Interviewer: How does an antibody grip an exposed, greasy loop surrounded by charged side chains? That is the problem at this site on the iron transporter FeoA from Paraclostridium.

The target sequence: MSVNKLSIGSSGIVDYIFGENDFTRRLLALGCIEGTKITVKKIAPLGDPIIVNFRGFDIALRKKEAEYIKIK

The starting Fv: VH: QITLKESGPTLVKPTQTLTLTCSFSGFSLSTIYYAVGWIRQPPGKALEWLALITNLFPDRHTTSLKTRLTISKDTSKNQVVLTMTNMDPVDTATYYCARLSYDTNSDDDPDFIWGQGTTVTVSS VL: ELVLTQPPSVSAAPGQKVTISCSGSSSDFEDNYVSWYQQLPGTAPKLLIYDNNVRESGIPDRFSGSKSGTSATLGITGLQTGDEADYYCGTNDDDDDSYVFGGGTELTVL

This is the structural model for those sequences.
Amino acid sequence: MSVNKLSIGSSGIVDYIFGENDFTRRLLALGCIEGTKITVKKIAPLGDPIIVNFRGFDIALRKKEAEYIKIK
Amino acid sequence: QITLKESGPTLVKPTQTLTLTCSFSGFSLSTIYYAVGWIRQPPGKALEWLALITNLFPDRHTTSLKTRLTISKDTSKNQVVLTMTNMDPVDTATYYCARLSYDTNSDDDPDFIWGQGTTVTVSS
Amino acid sequence: ELVLTQPPSVSAAPGQKVTISCSGSSSDFEDNYVSWYQQLPGTAPKLLIYDNNVRESGIPDRFSGSKSGTSATLGITGLQTGDEADYYCGTNDDDDDSYVFGGGTELTVL
């Protein structure tokens, strides 16, 4: 299951992040790793991006980017 | 108070390039909280989304017009510019710019605010 | 690719209730959130409802939204003559990385 499938206000525990690119390196630098709790806070106007919170940060993820964040 | 105003030519000949400017106040694109988008509406027809610019991710463009559209911003002037190449009579429409908010902290501020629109006619 | 279908028109009397439907042409519709827009005659559109059922700031609670797997619905109760407008649904098209509007519904208040 991926983060882009979570309902607003729902949380998941990160299992792994698929891929090695600038996006995945950015997430790692912010501390989004296996075991991190991630919460969907808002779906922006136009339905994309998804605003998530982890480790106290609000971060905008494109819906296709959120697909690569796999949750347990 | 948040406002957006579209400006540019009202008449363009086929094959010419259209350049529209969105001038806005009450927010800044130098932050991560906002985006500016463009939507058009042909006379008597439905809305069509065109493009979006923000500091959070690369520009977005509707797929059918991607090769014809360029969007850019000048954050110091509070302006966004849309360029559309090779204009055709079917591109006759009212063009709107709009602000989108990604901010999770304000329930009182609308998330989607439209300009008044500018009508562009493409005719020989 | 994703097409959103709305009835071309609906009508009802003042004080009545009306619903406007929006259905998507692909199975990806279930995974996307729907927004609703009002366009009063001669004016720019405005957002009414986003995230299927969340009212935009300043929108009265007689406007409501819902979504089930294959369709979304805008509901308007206590209909007023000032509600005469075109109404559009909109959602993200994930495959095209684009946003799509429905064809619009003209609401007439008798």
């Amino acid at each position: 299951m991926s983060v882009n499938k979570l309902s607003i206000g729902s949380s998941g525990i990160v299992d792994y992040i698929f891929g090695e690119n600038d996006f995945t390196r950015r997430l790692l630098a912010l501390g989004c790793i296996e075991g991190t709790k991630i919460t969907v806070k808002k779906i922006a106007p136009l339905g994309d991006p998804i605003i998530v919170n982890f480790r106290g940060f609000d971060i905008a993820l494109r819906k296709k980017e959120a697909e690569y964040i796999k949750i347990k | 108070q948040i406002t957006l105003k579209e400006s540019g030519p009202t008449l363009v000949k086929p094959t010419q390039t259209l350049t529209l400017t969105c001038s806005f106040s009450g927010f800044s694109l130098s932050t991560i909280y906002y985006a500016v988008g463009w939507i058009r509406q042909p006379p008597g027809k439905a809305l069509e989304w065109l493009a979006l610019i923000t500091n959070l991710f690369p520009d977005r463009h509707t797929t059918s017009l991607k090769t014809r559209l360029t969007i850019s911003k000048d954050t110091s002037k509070n302006q966004v510019v849309l360029t559309m190449t090779n204009m055709d009579p079917v591109d006759t429409a009212t063009y709107y710019c709009a602000r989108l908010s990604y901010d999770t902290n304000s329930d009182d501020d609308p998330d989607f605010i439209w300009g008044q629109g500018t009508t562009v006619t493409v005719s020989s | 690719e994703l097409v959103l279908t709305q009835p071309p028109s609906v009508s009802a009397a003042p004080g009545q209730k009306v619903t406007i439907s929006c259905s998507g042409s692909s199975s990806d519709f279930e995974d996307n959130y729907v927004s609703w827009y009002q366009q009063l005659p001669g004016t720019a559109p405005k957002l009414l409802i986003y995230d299927n059922n969340v009212r935009e700031s300043g929108i009265p609670d007689r406007f409501s939204g819902s979504k089930s797997g294959t369709s979304a619905t805008l509901g308007i109760t206590g209909l007023q003559t000032g509600d005469e407008a075109d109404y559009y649904c909109g959602t993200n098209d994930d495959d095209d990385d684009s946003y799509v509007f429905g064809g619009g519904t003209e609401l007439t208040v008798l």

Designer: It has to cover nonpolar surface while leaving the charges partnered or in water. All structures and binding effects here are computed, not measured, and may be mistaken. Numbering is sequential along each chain; antibody residues are marked heavy or light, and the rest are FeoA's.

Interviewer: Heavy L56 touches A60, heavy T104 meets K42 and I51 and hydrogen-bonds to D58, and light D94 pairs with K63. Evaluate heavy L56F + heavy T104R + light D94F: better binder, worse, or equivalent?

Designer: A far worse binder, as predicted, with no reliable pose. Placing arginine beside K42 while deleting a salt bridge probably suits this lysine-rich surface poorly.

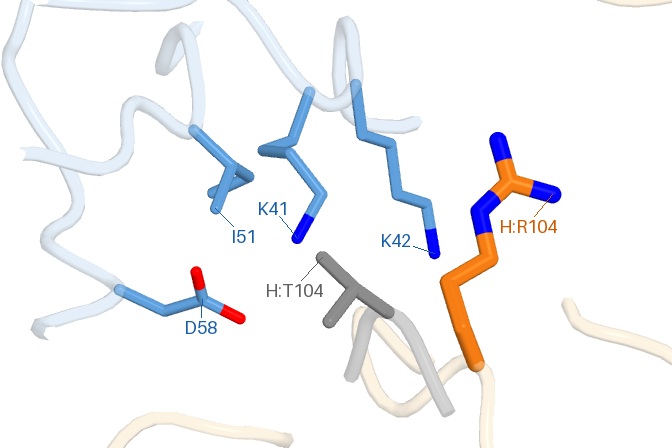
Heavy T104R is overlaid on the earlier pose, old side chain gray and new orange, with target K41, K42, I51 and D58 blue. Only one of the repeated predictions is pictured each time, with dashes for its possible hydrogen bonds; the discussion ignores those that don't recur across predictions.

Interviewer: Heavy R60 sits near the like-charged R62, while light D31 pairs with K5 and has a backbone hydrogen bond with K63. Is binding worse or better with heavy R60Y + light D31Y?

Designer: Worse, the prediction says, and the new contacts are uncertain. Losing the K5 salt bridge may outweigh any relief from repulsion.

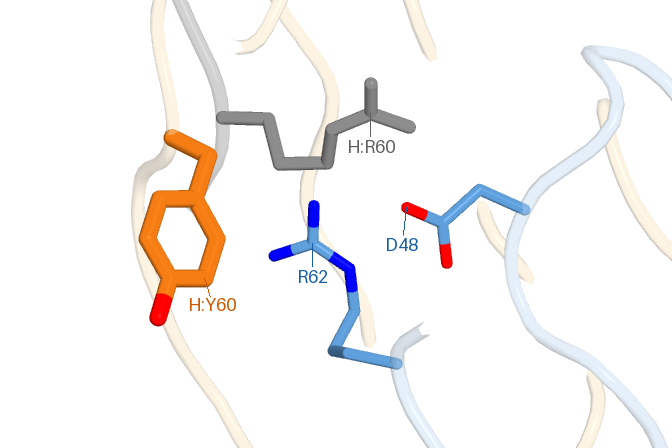
Heavy R60Y is overlaid on the earlier pose near target D48 and R62.

Interviewer: Heavy L100 and light Y99 rest against L46, and heavy S101 has a backbone hydrogen bond with K42. What does heavy L100R + heavy S101R + light Y99F do to affinity?

Designer: It sharply reduces predicted affinity, and no convincing complex emerges. Two arginines between a hydrophobic loop and a lysine are likely costly to bury.

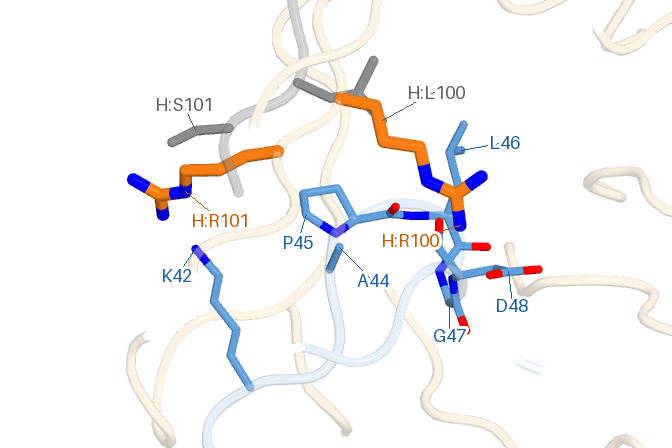
Heavy L100R + heavy S101R is overlaid on the earlier pose near target K42, P45 and L46.

Interviewer: Light D51 lies against I8 and I43, and heavy R60 still faces R62. So if I introduce heavy R60Y + light D51W, does binding go down?

Designer: No, predicted binding holds about steady. The tyrosine contacts R62, while the tryptophan adds P45 and a hydrogen bond to the A44 backbone. Lost heavy-chain hydrogen bonds to K42 and D58 may cancel those gains. The starting design remains the current lead.

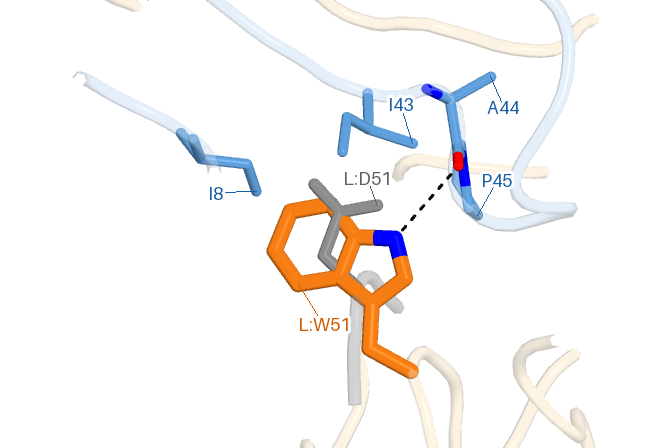
Light D51W is shown with target I8, I43, A44 and P45.

Interviewer: Light D31 engages K5 and K63, light Y33 covers I8 and I43, and light Y99 meets L46. Up, down, or flat: binding after light D31I + light Y33F + light Y99H?

Designer: Far down in the prediction, without a dependable pose. Removing a salt bridge and putting a more polar ring beside L46 could both contribute.

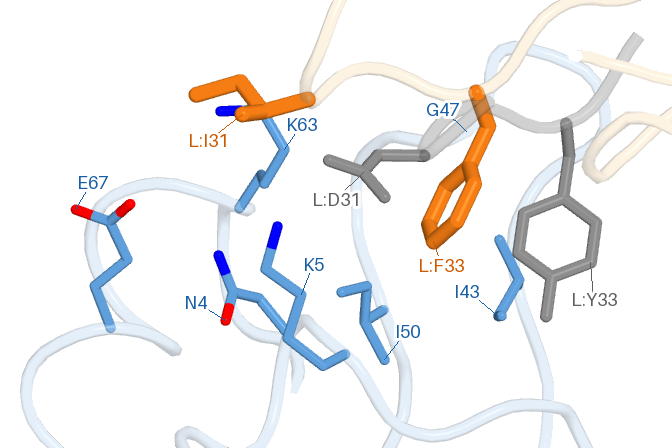
Light Y33F + light D31I appears with target K5, I43 and K63.

Interviewer: Heavy S101 bonds to K42, heavy Y102 covers A44, P49 and I51, and heavy S106 has no lasting contact. Should heavy S101N + heavy Y102F + heavy S106D go into affinity maturation?

Designer: Optional; predicted binding seems unaffected, so they are not kept. These positions retain their contacts, suggesting that the ring of heavy Y102 matters more than its hydroxyl.

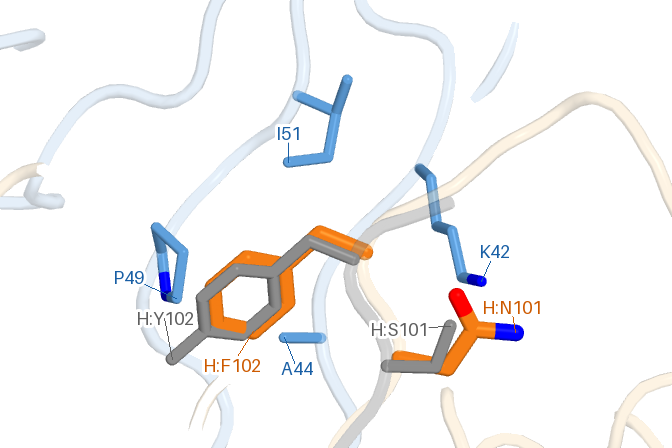
Heavy Y102F + heavy S101N appears with target K42, A44, P49 and I51.

Interviewer: With heavy R60 near R62 and heavy S101 bonded to K42, evaluate heavy R60H + heavy S101F: better, worse, or equivalent?

Designer: A worse predicted binder, with no trustworthy geometry. Asparagine seems tolerated at heavy 101, so phenylalanine may be too bulky, though the histidine could share responsibility.

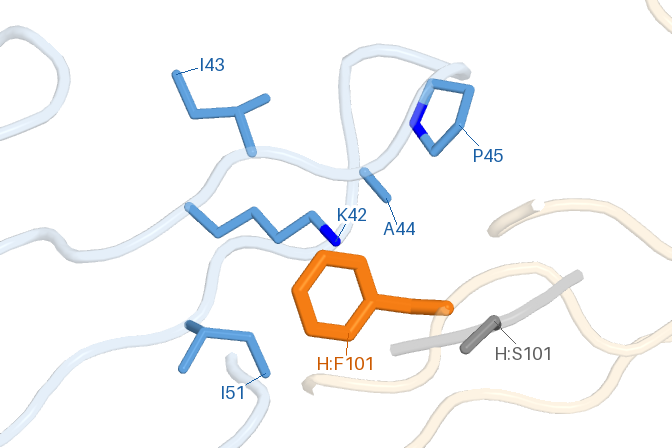
Heavy S101F is shown with target K42, I43, A44 and P45.

Interviewer: Heavy F57 touches P49 and R62, heavy T104 meets K42, I51 and D58, and light N92 grazes L46 and D48. Is binding worse or better with heavy F57W + heavy T104P + light N92W?

Designer: Better, by prediction, and this becomes the current lead. Heavy W57 adds A60 and L61, heavy P104 sits against K41, K42 and I51, and light W92 covers L46, D48 and K63. Broader packing plausibly outweighs the lost hydrogen bonds, but no single substitution can take credit.

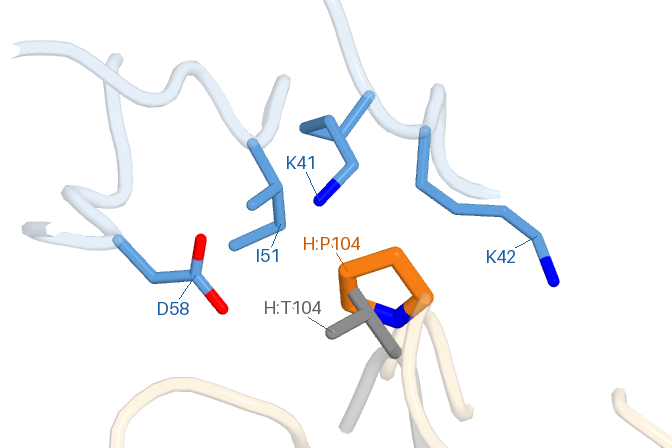
Heavy T104P is shown with target K41, K42, I51 and D58.

Interviewer: Now heavy Y33 touches I51 and hydrogen-bonds to D58, heavy Y102 covers A44, P49 and I51, and heavy F112 meets P45 and L46. What does heavy Y33H + heavy Y102I + heavy F112I do to affinity?

Designer: It reduces computed affinity. Both isoleucines keep the old partners, but the histidine loses steady contact, perhaps because it cannot reach D58.

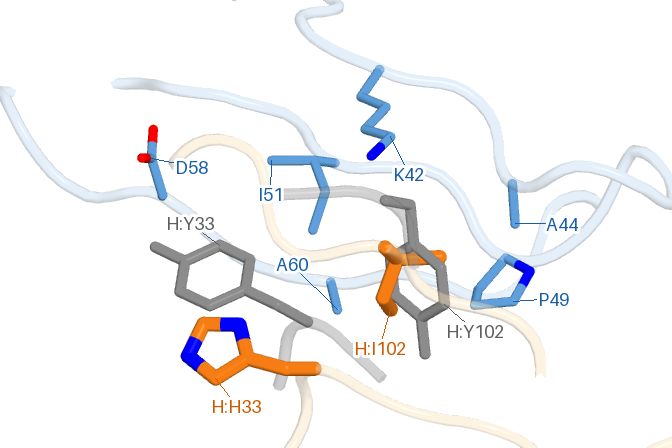
Heavy Y102I + heavy Y33H appears with target A44, P49, I51 and D58.

Interviewer: Heavy F112 covers P45 and L46, while light Y33 touches I8 and I43 and bonds to the I8 backbone. If I introduce heavy F112N + light Y33W, does binding go down?

Designer: Yes, predicted binding drops steeply. The asparagine only brushes L46, and the tryptophan leaves I8 and bonds to the L6 backbone. Polarity beside the greasy loop and rearranged packing may both hurt.

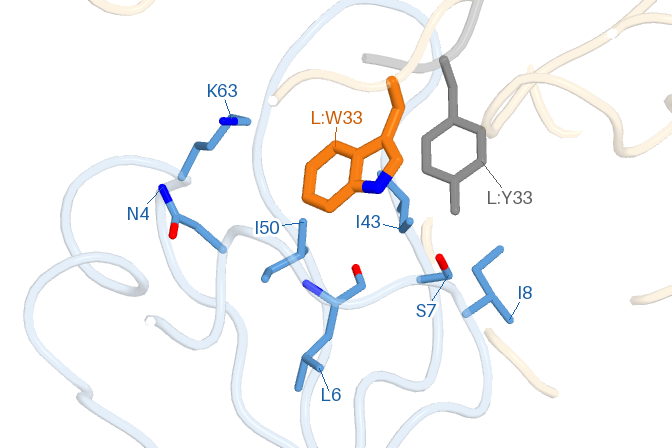
Light Y33W is shown with target L6, I8, I43 and K63.

Interviewer: Heavy Y33 holds I51 and D58, light S35 bonds to the P45 backbone, and light W92 covers L46, D48 and K63. Up, down, or flat after heavy Y33D + light S35N + light W92P?

Designer: Modelled binding is far down, and the pose is unresolved. Aspartate probably repels D58, and proline cannot replace tryptophan's broad face.

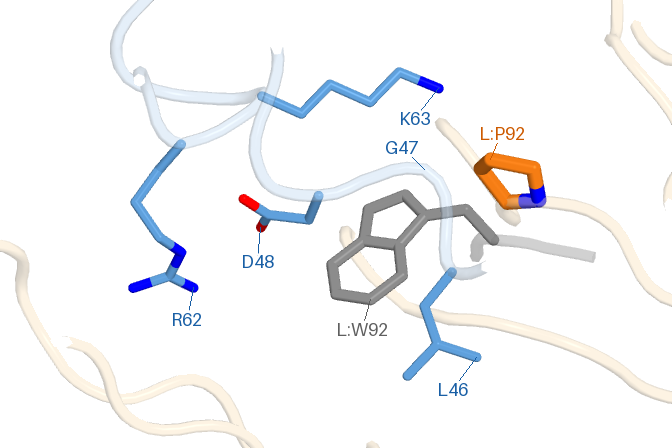
Light W92P is shown with target L46, G47, D48 and K63.

Interviewer: Heavy Y33 and light W92 have those same partners, and heavy R60 leans on R62. Should heavy Y33H + heavy R60W + light W92K go into affinity maturation?

Designer: No; the set seems to undermine predicted binding severely. No reliable pose explains it, but lysine would put a charge beside L46 and K63 where a ring fits.

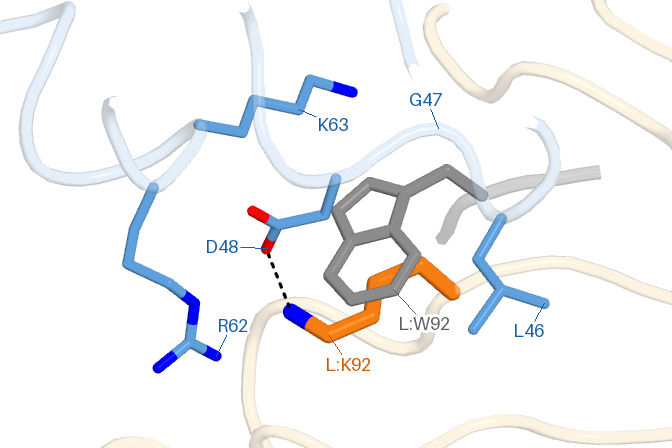
Light W92K is shown with target L46, D48, R62 and K63.

Interviewer: Heavy I32 spans I51, D58, I59 and A60, light Y33 holds I8 and I43, and light Y99 touches L46. Evaluate heavy I32A + light Y33M + light Y99L: better, worse, or equivalent?

Designer: A worse binder is predicted. Leucine still reaches L46, but alanine loses contact and methionine merely skims K5, L6 and K63. Both flanks of the interface probably loosen.

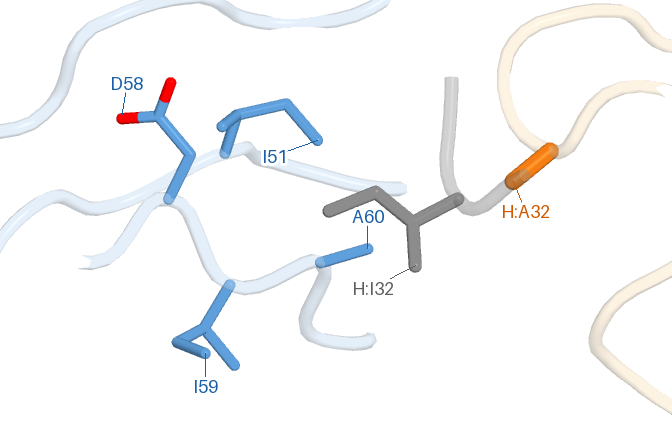
Heavy I32A is shown with target I51, D58, I59 and A60.

Interviewer: Heavy I32 lies on those strand residues, heavy W57 on P49 and A60 through R62, and heavy P104 on K41, K42 and I51. Is binding worse or better with heavy I32P + heavy W57F + heavy P104V?

Designer: Worse, as modelled. Heavy P32 makes no lasting contact, phenylalanine gives up L61, and valine gives up K41. Thinner coverage of the strands is the likely cost.

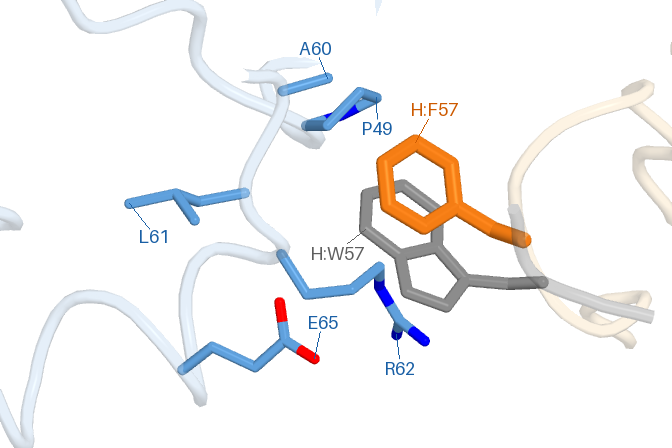
Heavy W57F is shown with target P49, A60, L61 and R62.

Interviewer: Starting from those same contacts, what does just heavy W57F + heavy P104V do to affinity?

Designer: It greatly reduces predicted affinity. Phenylalanine moves to R26, valine loses I51, and heavy Y33 loses packing, so at least one replaced residue probably helps seat the heavy chain. The contacts don't establish why this step fares worse than the preceding one.

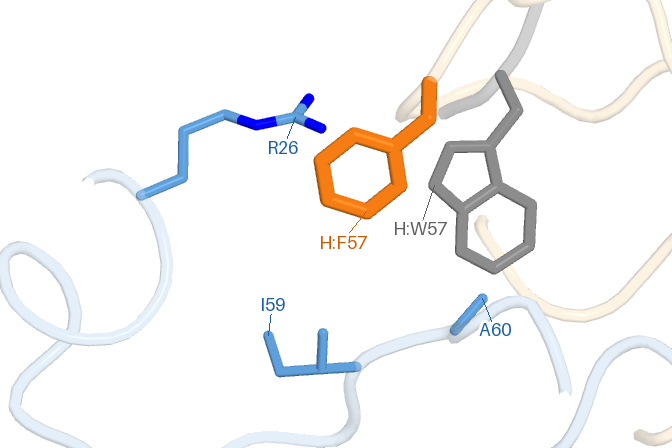
Heavy W57F appears with target R26, I59 and A60, the old binder overlaid on the new pose.

Interviewer: Heavy D108 has no steady partner, and heavy F112 rests on P45 and L46. So if I introduce heavy D108V + heavy F112M, does binding go down?

Designer: No, predicted binding goes up, making this the current lead. Valine has no steady contact and methionine only grazes L46, so their contacts don't explain it. Heavy T54 gains P49 and heavy L56 gains A60 and R62, while heavy W57 leaves P49 and A60. The benefit may be indirect, through repacking.

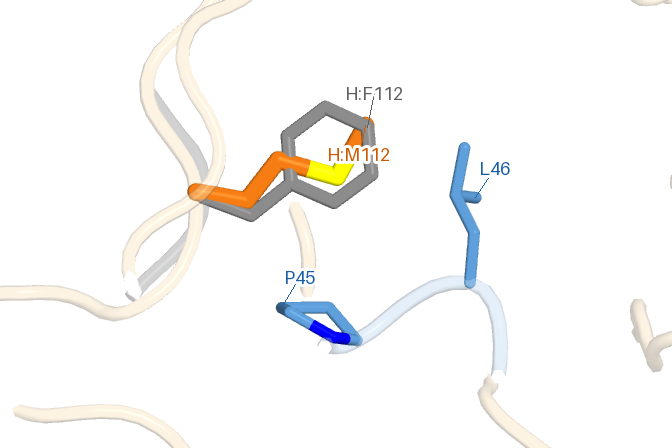
Heavy F112M is shown with target P45 and L46.

Interviewer: Light W92 now covers L46, G47 and D48, and light D97 pairs with R62 and K64. Up, down, or flat after light W92K + light D97W?

Designer: Far down for predicted binding, with no credible pose. Sacrificing both aromatic cover and salt bridges is the likely reason.

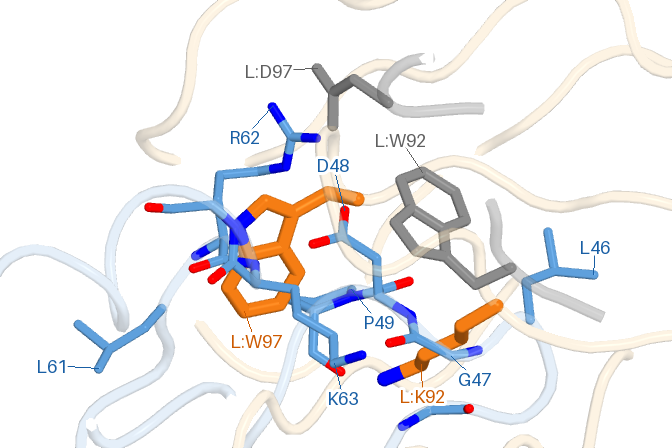
Light W92K + light D97W is overlaid on the earlier pose near target L46, D48, R62 and K64.

Interviewer: Heavy L52 skims L46, D48 and P49, light Y33 holds I8 and I43, and light W92 covers L46 through D48. Should heavy L52D + light Y33W + light W92Y go into affinity maturation?

Designer: No; it seems to weaken predicted binding. Heavy D52 pairs with R62 and light Y92 bonds backbone to backbone with L46, but light W33 lacks the I8 hydrogen bond. The pose shifts and heavy Y33 loses its bond to D58, so the disruption apparently outweighs the gains.

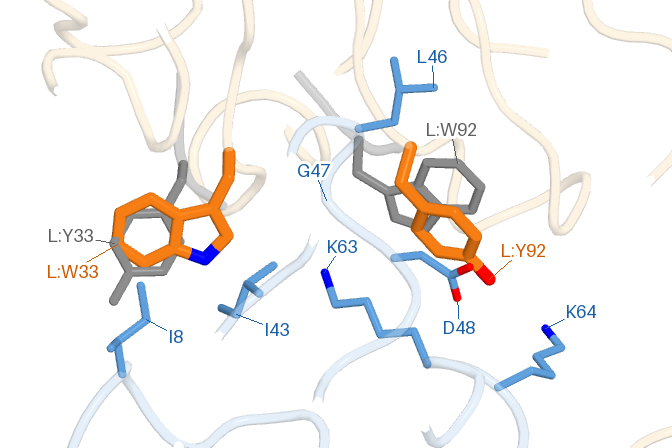
Light W92Y + light Y33W appears with target I8, I43, L46, D48 and K63.

Interviewer: Which design comes out best overall?

Designer: The one carrying heavy F57W + heavy T104P + heavy D108V + heavy F112M + light N92W. It is predicted to bind far better than the start, with moderate confidence in its interface.

Its sequence: VH: QITLKESGPTLVKPTQTLTLTCSFSGFSLSTIYYAVGWIRQPPGKALEWLALITNLWPDRHTTSLKTRLTISKDTSKNQVVLTMTNMDPVDTATYYCARLSYDPNSDVDPDMIWGQGTTVTVSS VL: ELVLTQPPSVSAAPGQKVTISCSGSSSDFEDNYVSWYQQLPGTAPKLLIYDNNVRESGIPDRFSGSKSGTSATLGITGLQTGDEADYYCGTWDDDDDSYVFGGGTELTVL

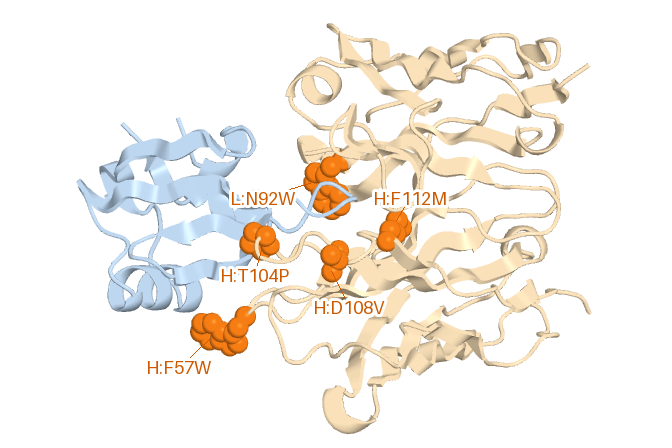
The final complex shows the target in pale blue and the binder in pale orange, with side chains changed from the start as orange spheres.

Interviewer: So what does this target want from a binder?

Designer: The predictions favor nonpolar cover over the A44 to P49 loop, supplied by heavy L100 and rings at heavy 102, light 92 and light 99. On the flanks, they favor heavy I32 and heavy P104 against the strands, and tyrosines that both pack and hydrogen-bond at heavy 33 and light 33. Heavy L56 ends up covering P49 and A60 through R62, while heavy W57 moves to D22 and R26, so the tryptophan's role is less certain.

Around that core, they favor acids facing the target's bases: heavy D111 with K42, light D31 with K5, light D94 with K63, and light D97 with R62 and K64. Because the substitutions come in groups, each preference is an inference. Taken together, the predictions argue against adding positive charge near the loop, trading those acids for hydrophobic residues, or shrinking the side chains that cover the strands.